# Mutating a nanobody against the ribosome-binding protein YggL

The target was YggL, a bacterial protein that associates with the 50S ribosomal subunit, and the binder was a nanobody.

Target sequence: MLKTLEIHNKKKRLRKKLYLGEFAIYGFEFNCKVNTNTEEELDKFLDDIIDLVERRALVVAGGGEPENFDMFVCSSYRYGSVTEEDRNAFAKWLSNHSLVSEMTISELVDVNYGI

Starting nanobody sequence: QVQLQESGGGLEQPGGSLRLSCATSGVPLRPIMMGWYRQAPGKQRELVATFFLSGRTKYADFVEGRFTISRDNAKNTVYLQMNGLRPEDTAVYYCHAFIRDLEEGRAGNYWGQGTQVTVSS

Here is the predicted structure of the unmutated complex.
Amino acid sequence: MLKTLEIHNKKKRLRKKLYLGEFAIYGFEFNCKVNTNTEEELDKFLDDIIDLVERRALVVAGGGEPENFDMFVCSSYRYGSVTEEDRNAFAKWLSNHSLVSEMTISELVDVNYGI
Amino acid sequence: QVQLQESGGGLEQPGGSLRLSCATSGVPLRPIMMGWYRQAPGKQRELVATFFLSGRTKYADFVEGRFTISRDNAKNTVYLQMNGLRPEDTAVYYCHAFIRDLEEGRAGNYWGQGTQVTVSS
């Protein structure tokens, strides 16, 4: 795996085609405990997450039991990327949620190249 | 184009084993997530096991060490080894990929058609 990509040597058209440099696409993952007593509470939590991602033109995958809930978030658009503002909004929403504890959230990662 | 095709489901007795296979095409070497979900009648689809982009694996808590996810990149196949089967494991098991399609440039969830696993009570 290359530690660095030589993006300065590539034409803009190629950088865009390969999602390099200014065209890099980022996402993040988070993990938490969702302290629910009912399936209805969990369903509501999931609906709220779906509302949050849709308002930001993002998509998610993941899940698991409430005790160890994981998701990955990235943009739904071809040239869209998750931003630090998106990540911070999720972090704030999760940290303020009455059912959520033990929250962790990753740094942004390149979803095409894993760096 | 992404294609996922499961096989290996069937009827087993409690304590038995099955190995599910998912033949893949169009899935990049480093998908964002790649793994297995299941859905029992009247229940929502739930995560069983997955690889994340980081290489980390996650298993649902109900797996309790009984299942192992693995992949063979040379064969473009993802496996779920299921040991110690219980009646509550009865469900349709779906191969799942969460990837960014480089040709389409959109992130999306891709699913196989599912394979039935039935564990007698």

Residues are numbered sequentially along each chain, without an antibody numbering scheme. The site lay across YggL's strands, which presented nonpolar V59, A61, F72 and C74 along with acidic E29 and D70, and it extended onto loops carrying Y19, R78 and V111. The nanobody met this surface with its three binding loops, CDR1 to CDR3, and part of its framework.

Every structure and outcome here was predicted by computation, and none was measured. Each variant was made from the best design so far and judged against it.

## Variant 1: R30T

In CDR1, R30 only grazed the target's V111, Y113 and G114. Replacing it with threonine was computed to be favorable, and R30T was carried forward. T30 made similarly faint contact with target V111 and N112, so the contacts did not explain the gain.

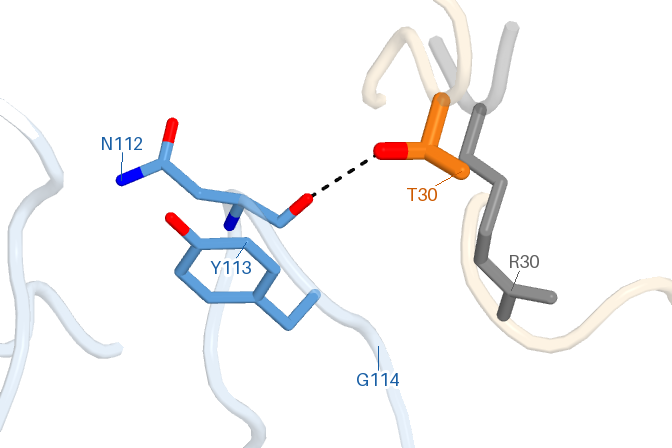
R30T is shown near target N112, Y113 and G114, with the old side chain gray, the new one orange and target residues blue. The close-ups each come from a single predicted structure, whose polar contacts are dashed; the discussion ignores those that don't recur across predictions.

## Variant 2: M33L

M33, also in CDR1, rested against target A61 and G62. Leucine here was computed to be unfavorable, so methionine stayed. L33 scarcely reached A61, and binder L53 left target F72, V111 and G114 for N112. The shorter, branched side chain may have fitted less well in this background, unsettling the packing nearby.

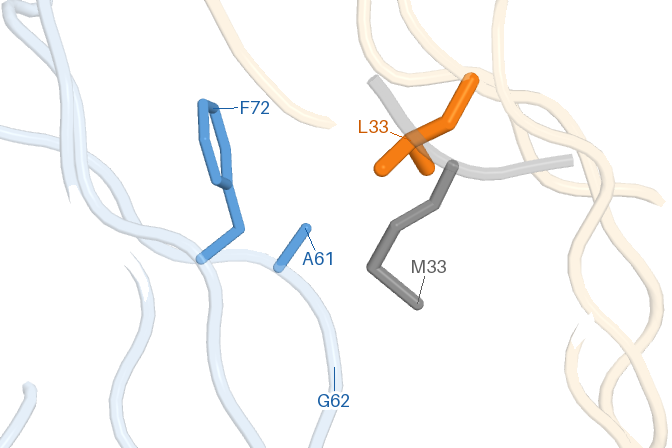
M33L is shown beside target A61, G62 and F72.

## Variant 3: S54T/K58S/L102P

In CDR2, S54 lightly touched target E29, while K58 formed a salt bridge with target D70 and a hydrogen bond to the backbone of N68. In CDR3, L102 lay against target Y19. Together, the mutations were computed to be unfavorable and were dropped.

Each new residue made hydrogen bonds to the target: T54 to E29, S58 to N68 and D70, and the P102 backbone to Y19 and R78. These perhaps failed to repay the loss of the salt bridge and of binder F98's contact with target F72, but no single mutation could be blamed.

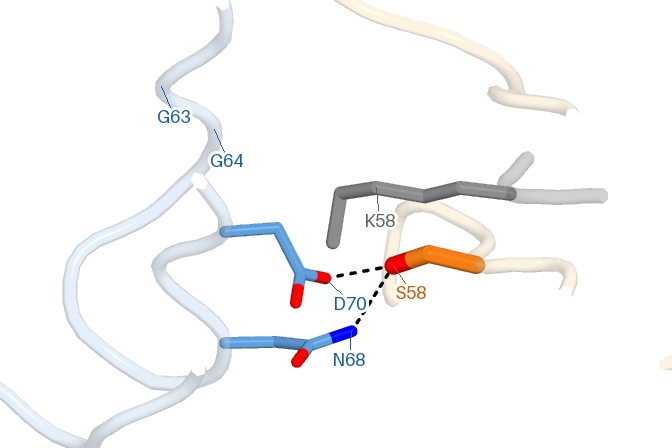
K58S is shown with target G63, G64, N68 and D70.

## Variant 4: L53F/F98I/G105R

L53 in CDR2 contacted target F72, V111 and G114. In CDR3, F98 covered target V59, V60, A61, F72 and C74, and G105 shared a backbone hydrogen bond with target R78. This variant was computed to be strongly unfavorable and was discarded. The nanobody could not be placed reliably, leaving no new contacts to interpret and no way to divide the damage among the mutations.

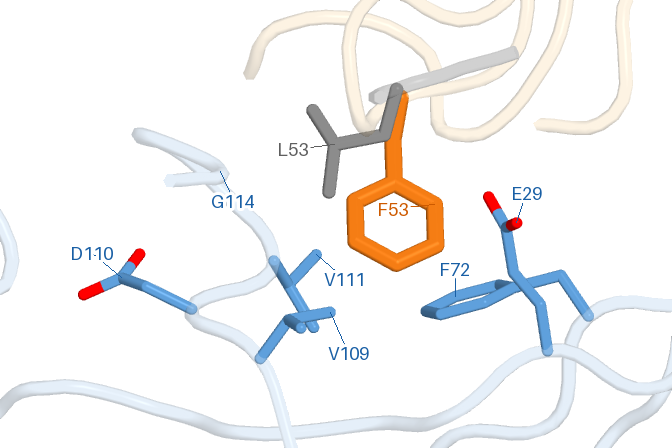
L53F is shown among target residues including E29, F72, V111 and G114.

## Variant 5: N109L

In the best design so far, N109 in CDR3 only brushed target V60 and A61. Leucine was computed to be highly unfavorable, and asparagine remained. L109 hardly touched A61, and hydrogen bonds from binder Y37 and R100 to the target backbone at G62 and S75 disappeared. In some other models N109 hydrogen-bonded to the backbone of target V60, suggesting a polar role that a leucine side chain could not fill.

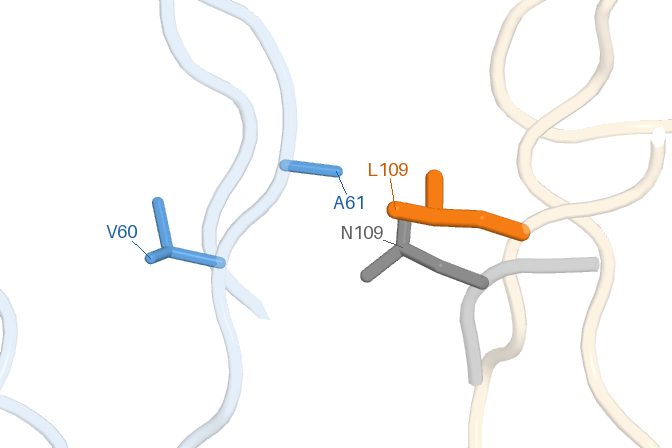
N109L is shown next to target V60 and A61.

## Variant 6: M33L/R100Y/A107P

Binder M33 sat against target A61 and G62. In CDR3, R100 contacted target I25, R78 and V111 and hydrogen-bonded to the backbone of S75, Y77 and R78, while A107 skimmed target V59, C74, S75 and S76. The combination was computed to be favorable and became the best design so far.

Y100 packed against target Y19, I25 and V111, P107 against V59 and C74, and L33 against A61. Tyrosine plausibly suited these largely nonpolar neighbors while removing a positive charge near target R78, and proline may have both added packing and stiffened the loop. Neither was tested alone. M33L had been unfavorable by itself, so being carried forward here did not show that it helped.

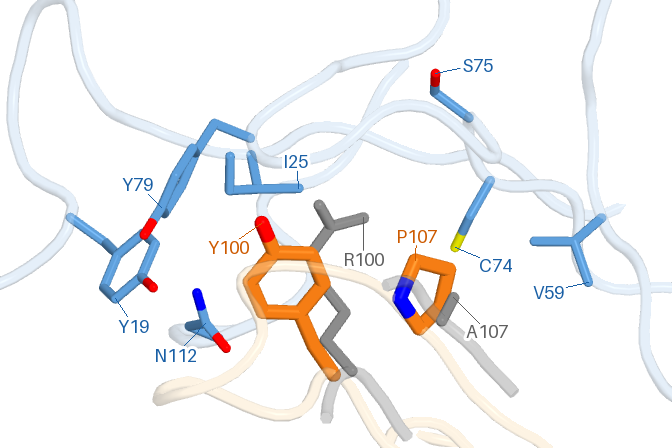
R100Y and A107P are shown with target residues including Y19, I25, V59 and C74.

## Variant 7: R56S

R56 in CDR2 formed salt bridges with target E29 and D70. Shortening it to serine was computed to be strongly unfavorable, so arginine was kept. S56 barely reached either acid, although binder S54 gained a hydrogen bond to E29. This acidic patch probably needed a long, positively charged partner, which a small neutral side chain could not replace.

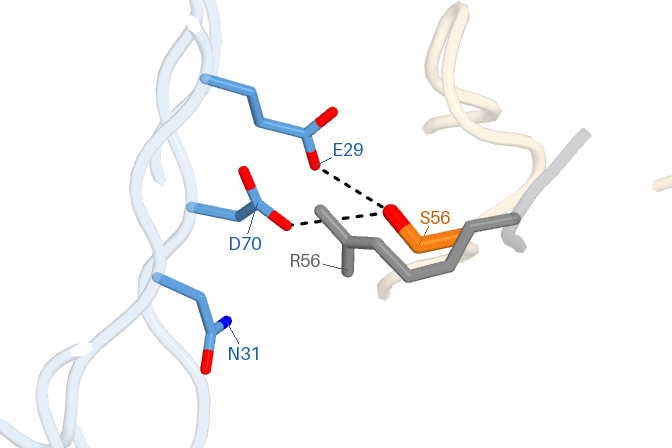
R56S is shown with target E29, N31 and D70.

## Variant 8: F98S

The ring of binder F98 lay across target V59, A61, F72 and C74. Serine in its place was computed to be severely unfavorable and was rejected. No dependable arrangement of the complex emerged, as had happened with the variant containing F98I. Both results were consistent with a large aromatic side chain anchoring the nanobody on this hydrophobic patch.

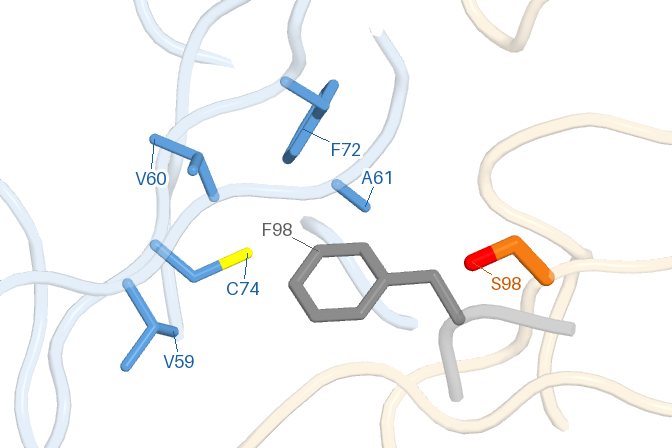
F98S is shown with target V59, V60, A61, F72 and C74.

## Variant 9: L33Y/E104K/R106Y

Binder L33 contacted target A61. In CDR3, the E104 backbone hydrogen-bonded to target R78, and R106 pressed against that same arginine despite their like charges. Computed to be very unfavorable, the set was not retained.

Y33 moved onto target G62, while K104 only grazed target R78 and Y106 only grazed target V59. A looser hold on R78 or crowding at binder position 33 could have contributed, but the effects were not separable.

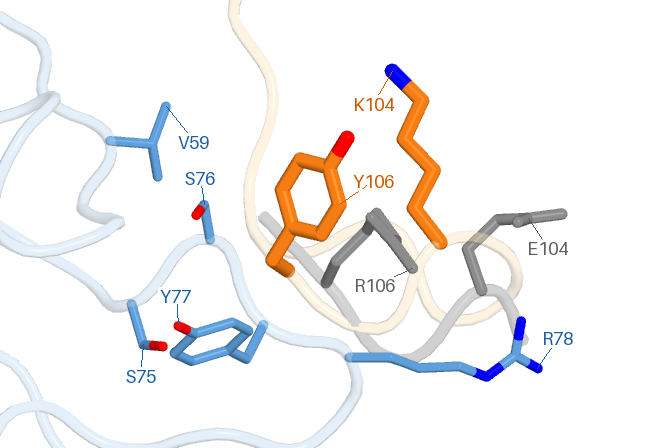
R106Y and E104K are shown with target V59, S75, S76, Y77 and R78.

## Variant 10: L53F

Binder L53 now rested on target V111 and G114. On its own, phenylalanine was computed to be unfavorable, and leucine stayed. F53 touched target F72, G114 and I115 but no longer packed against V111. The rigid ring may have matched this surface less well than leucine, even though both are hydrophobic.

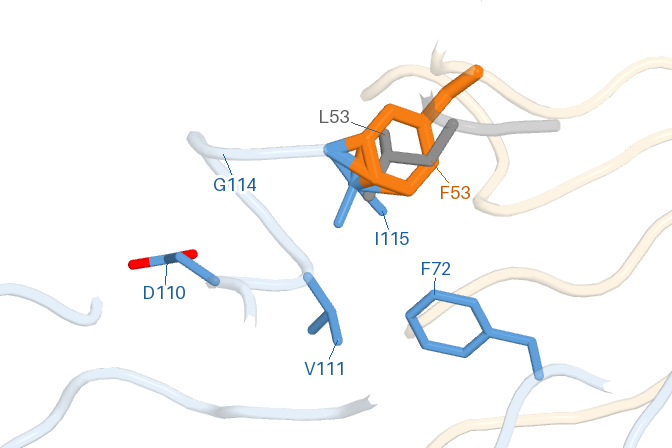
L53F is shown beside target F72, D110, V111, G114 and I115.

## Variant 11: I32L

I32 in CDR1 was packed against target F72 and V111. The change to its isomer leucine was computed to be unfavorable and was set aside. L32 kept the same partners, but binder F98 lost its packing with target C74, and binder Y100 with target Y19. Moving the side chain's branch point may have disturbed how CDR3 sat.

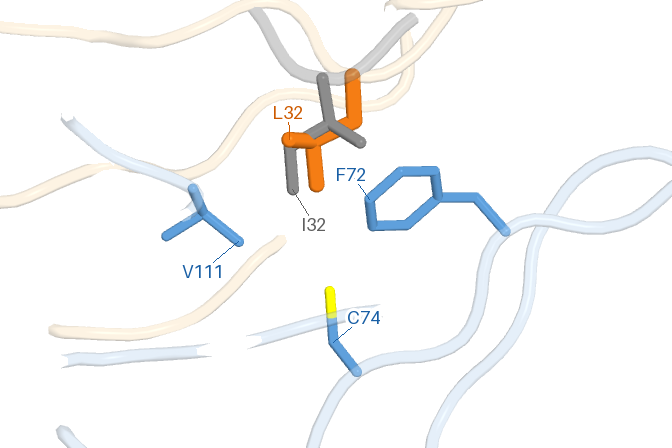
I32L is shown with target F72, C74 and V111.

## Variant 12: K58E

Binder K58 paired with target D70 in a salt bridge and hydrogen-bonded to the backbone of target G63 and N68. Reversing its charge was computed to be strongly unfavorable, so lysine remained. E58 still hydrogen-bonded to N68, but it placed a negative charge beside D70. Turning attraction into repulsion was the likely cost, and binder F98 also lost packing with target V59 and F72.

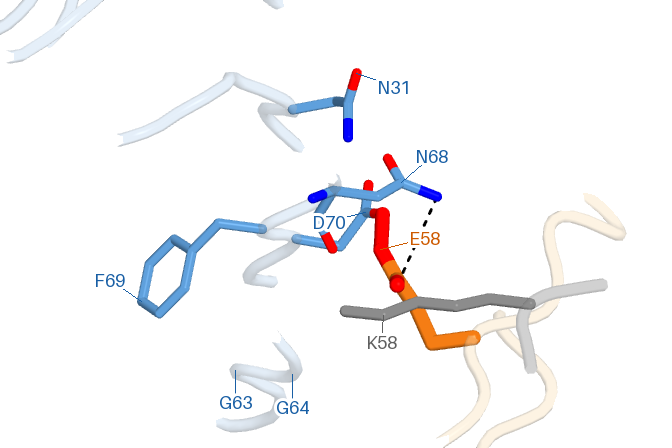
K58E is shown among target residues including G63, N68 and D70.

## Variant 13: K58R

The same lysine, with its links to target G63, N68 and D70, was next changed to arginine. This mutation was computed to be unfavorable and was not kept. R58 preserved the salt bridge and backbone hydrogen bonds, yet binder F98 again lost target V59 and F72. Positive charge apparently limited the penalty compared with glutamate, while lysine's slimmer tip may have fitted better.

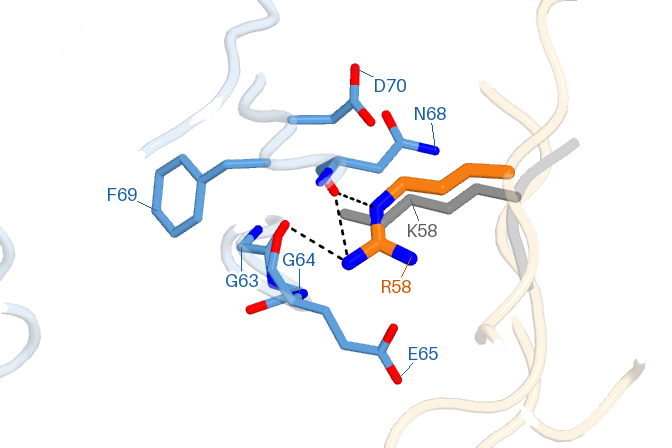
K58R is shown among target residues including G63, G64, N68 and D70.

## Variant 14: G105V

Binder G105 made a backbone-to-backbone hydrogen bond with target Y79. Valine was computed to be highly unfavorable, leaving glycine in place. V105 packed against target R78, but the Y79 bond was gone, as was the bond from binder L102's backbone to target Y19. Glycine can adopt backbone angles that are costly for other residues, and this loop may have depended on them.

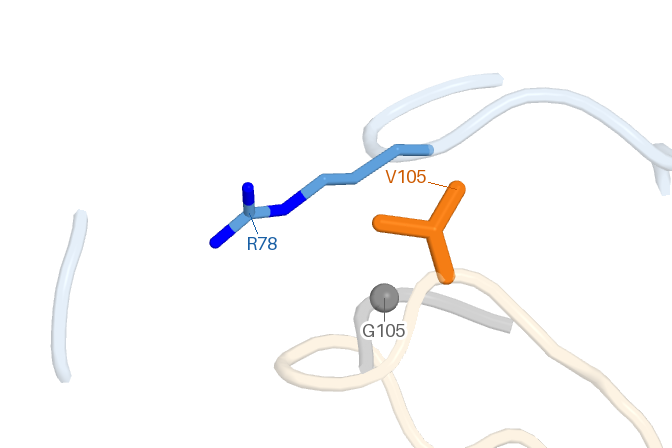
G105V is shown near target R78, with the old binder laid onto the new pose.

## Variant 15: K58Y/Y100V/R106E

Binder K58 engaged target G63, N68 and D70, Y100 covered target Y19, I25 and V111, and R106 lay against target R78. Changing all three was computed to be strongly unfavorable, and the variant was dropped.

The nanobody shifted on the target. Y58 met target G64 and the backbone of E65, V100 touched target C74, and E106 found no stable partner. Losing a salt bridge and aromatic packing together was a plausible cause, though no mutation was isolated.

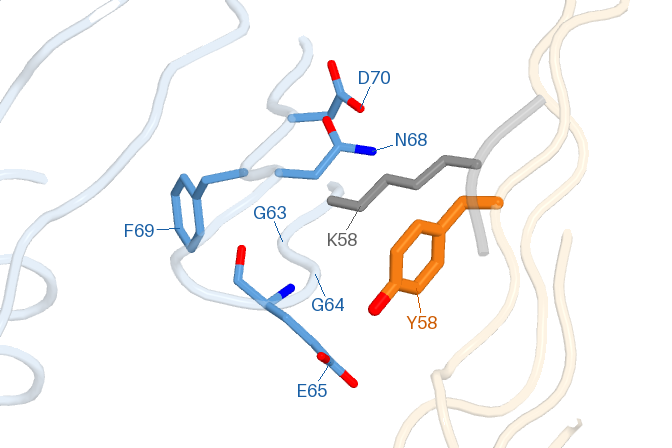
K58Y is shown among target residues including G64, E65, N68 and D70.

## Variant 16: R106L

Binder R106 still held its positive charge close to that of target R78. A mutation to leucine was computed to be favorable, giving a new best design so far. L106 kept the packing against R78, and binder T30 gained a hydrogen bond to target N112. Leucine probably relieved repulsion while preserving contact. Tyrosine and glutamate had also removed the positive charge, but in their combined variants neither had kept that packing.

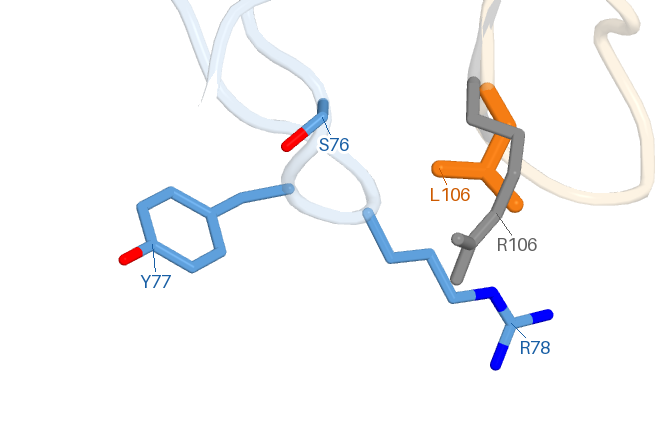
R106L is shown beside target S76, Y77 and R78.

## Variant 17: G105D

Binder G105, bonded through its backbone to target Y79, was changed to aspartate. The result was computed to be very unfavorable, and glycine was retained.

D105 kept the backbone bond and added a salt bridge to target R78 and hydrogen bonds to target Y19 and Y79, so its own contacts did not explain the outcome. Elsewhere, binder T30 lost target N112 and binder L53 lost target F72. Every variant replacing G105 had fared much worse, suggesting that a side chain here strained the loop.

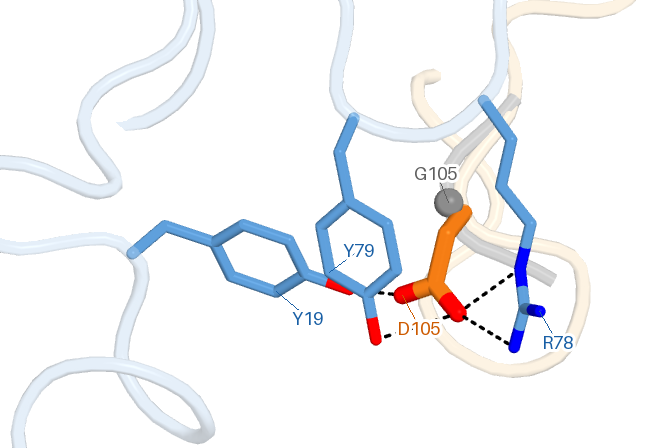
G105D is shown with target Y19, R78 and Y79.

## Variant 18: E104A

Binder E104 hydrogen-bonded to target R78 through its backbone. Alanine was computed to be roughly neutral, and the best design so far kept its glutamate. A104 made the same bond, which suggested that the backbone mattered more here than the side chain.

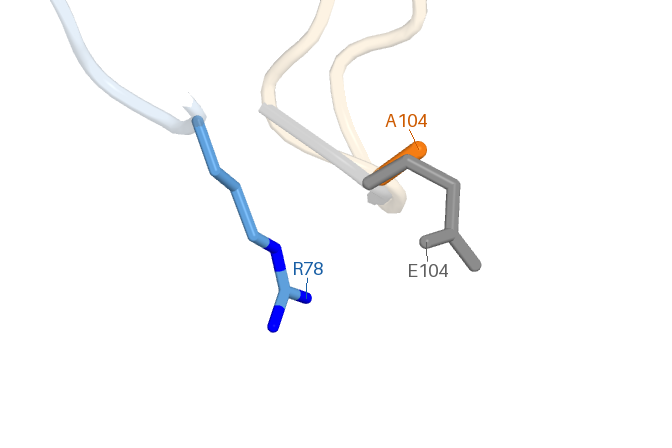
E104A is shown next to target R78.

## The final design and what the predictions favored

The best design overall was variant 16, carrying R30T/M33L/R100Y/R106L/A107P. It was computed to be far more favorable than the starting nanobody, and its interface was predicted with confidence.

Final nanobody sequence: QVQLQESGGGLEQPGGSLRLSCATSGVPLTPILMGWYRQAPGKQRELVATFFLSGRTKYADFVEGRFTISRDNAKNTVYLQMNGLRPEDTAVYYCHAFIYDLEEGLPGNYWGQGTQVTVSS

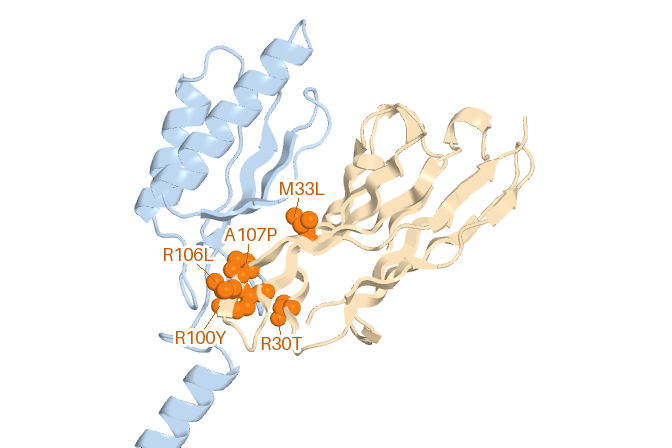
The final complex is shown with the target pale blue, the binder pale orange and the side chains that differ from the start as orange spheres.

The predictions favored a hydrophobic center, with aromatic F98 of the binder over target V59, V60, A61, F72 and C74. Binder I32 and L53 supplied aliphatic packing against target F72 and V111, where even other hydrophobic shapes did worse. Binder Y100 and P107 extended this surface, although their support came only from combined mutations.

Around that center, the preferred chemistry followed the target's charges. Acidic E29 and D70 were best met by arginine at binder position 56 and lysine at 58, whereas target R78 was better served by leucine at 106 than by another arginine. The models also preferred threonine at binder position 30, glycine at 105 and asparagine at 109, and they tolerated alanine at 104.

For predicted binding, the changes to avoid were shrinking binder F98, removing the positive charges facing the acidic patch, making binder N109 hydrophobic, and giving binder G105 a side chain, even one that formed attractive new contacts.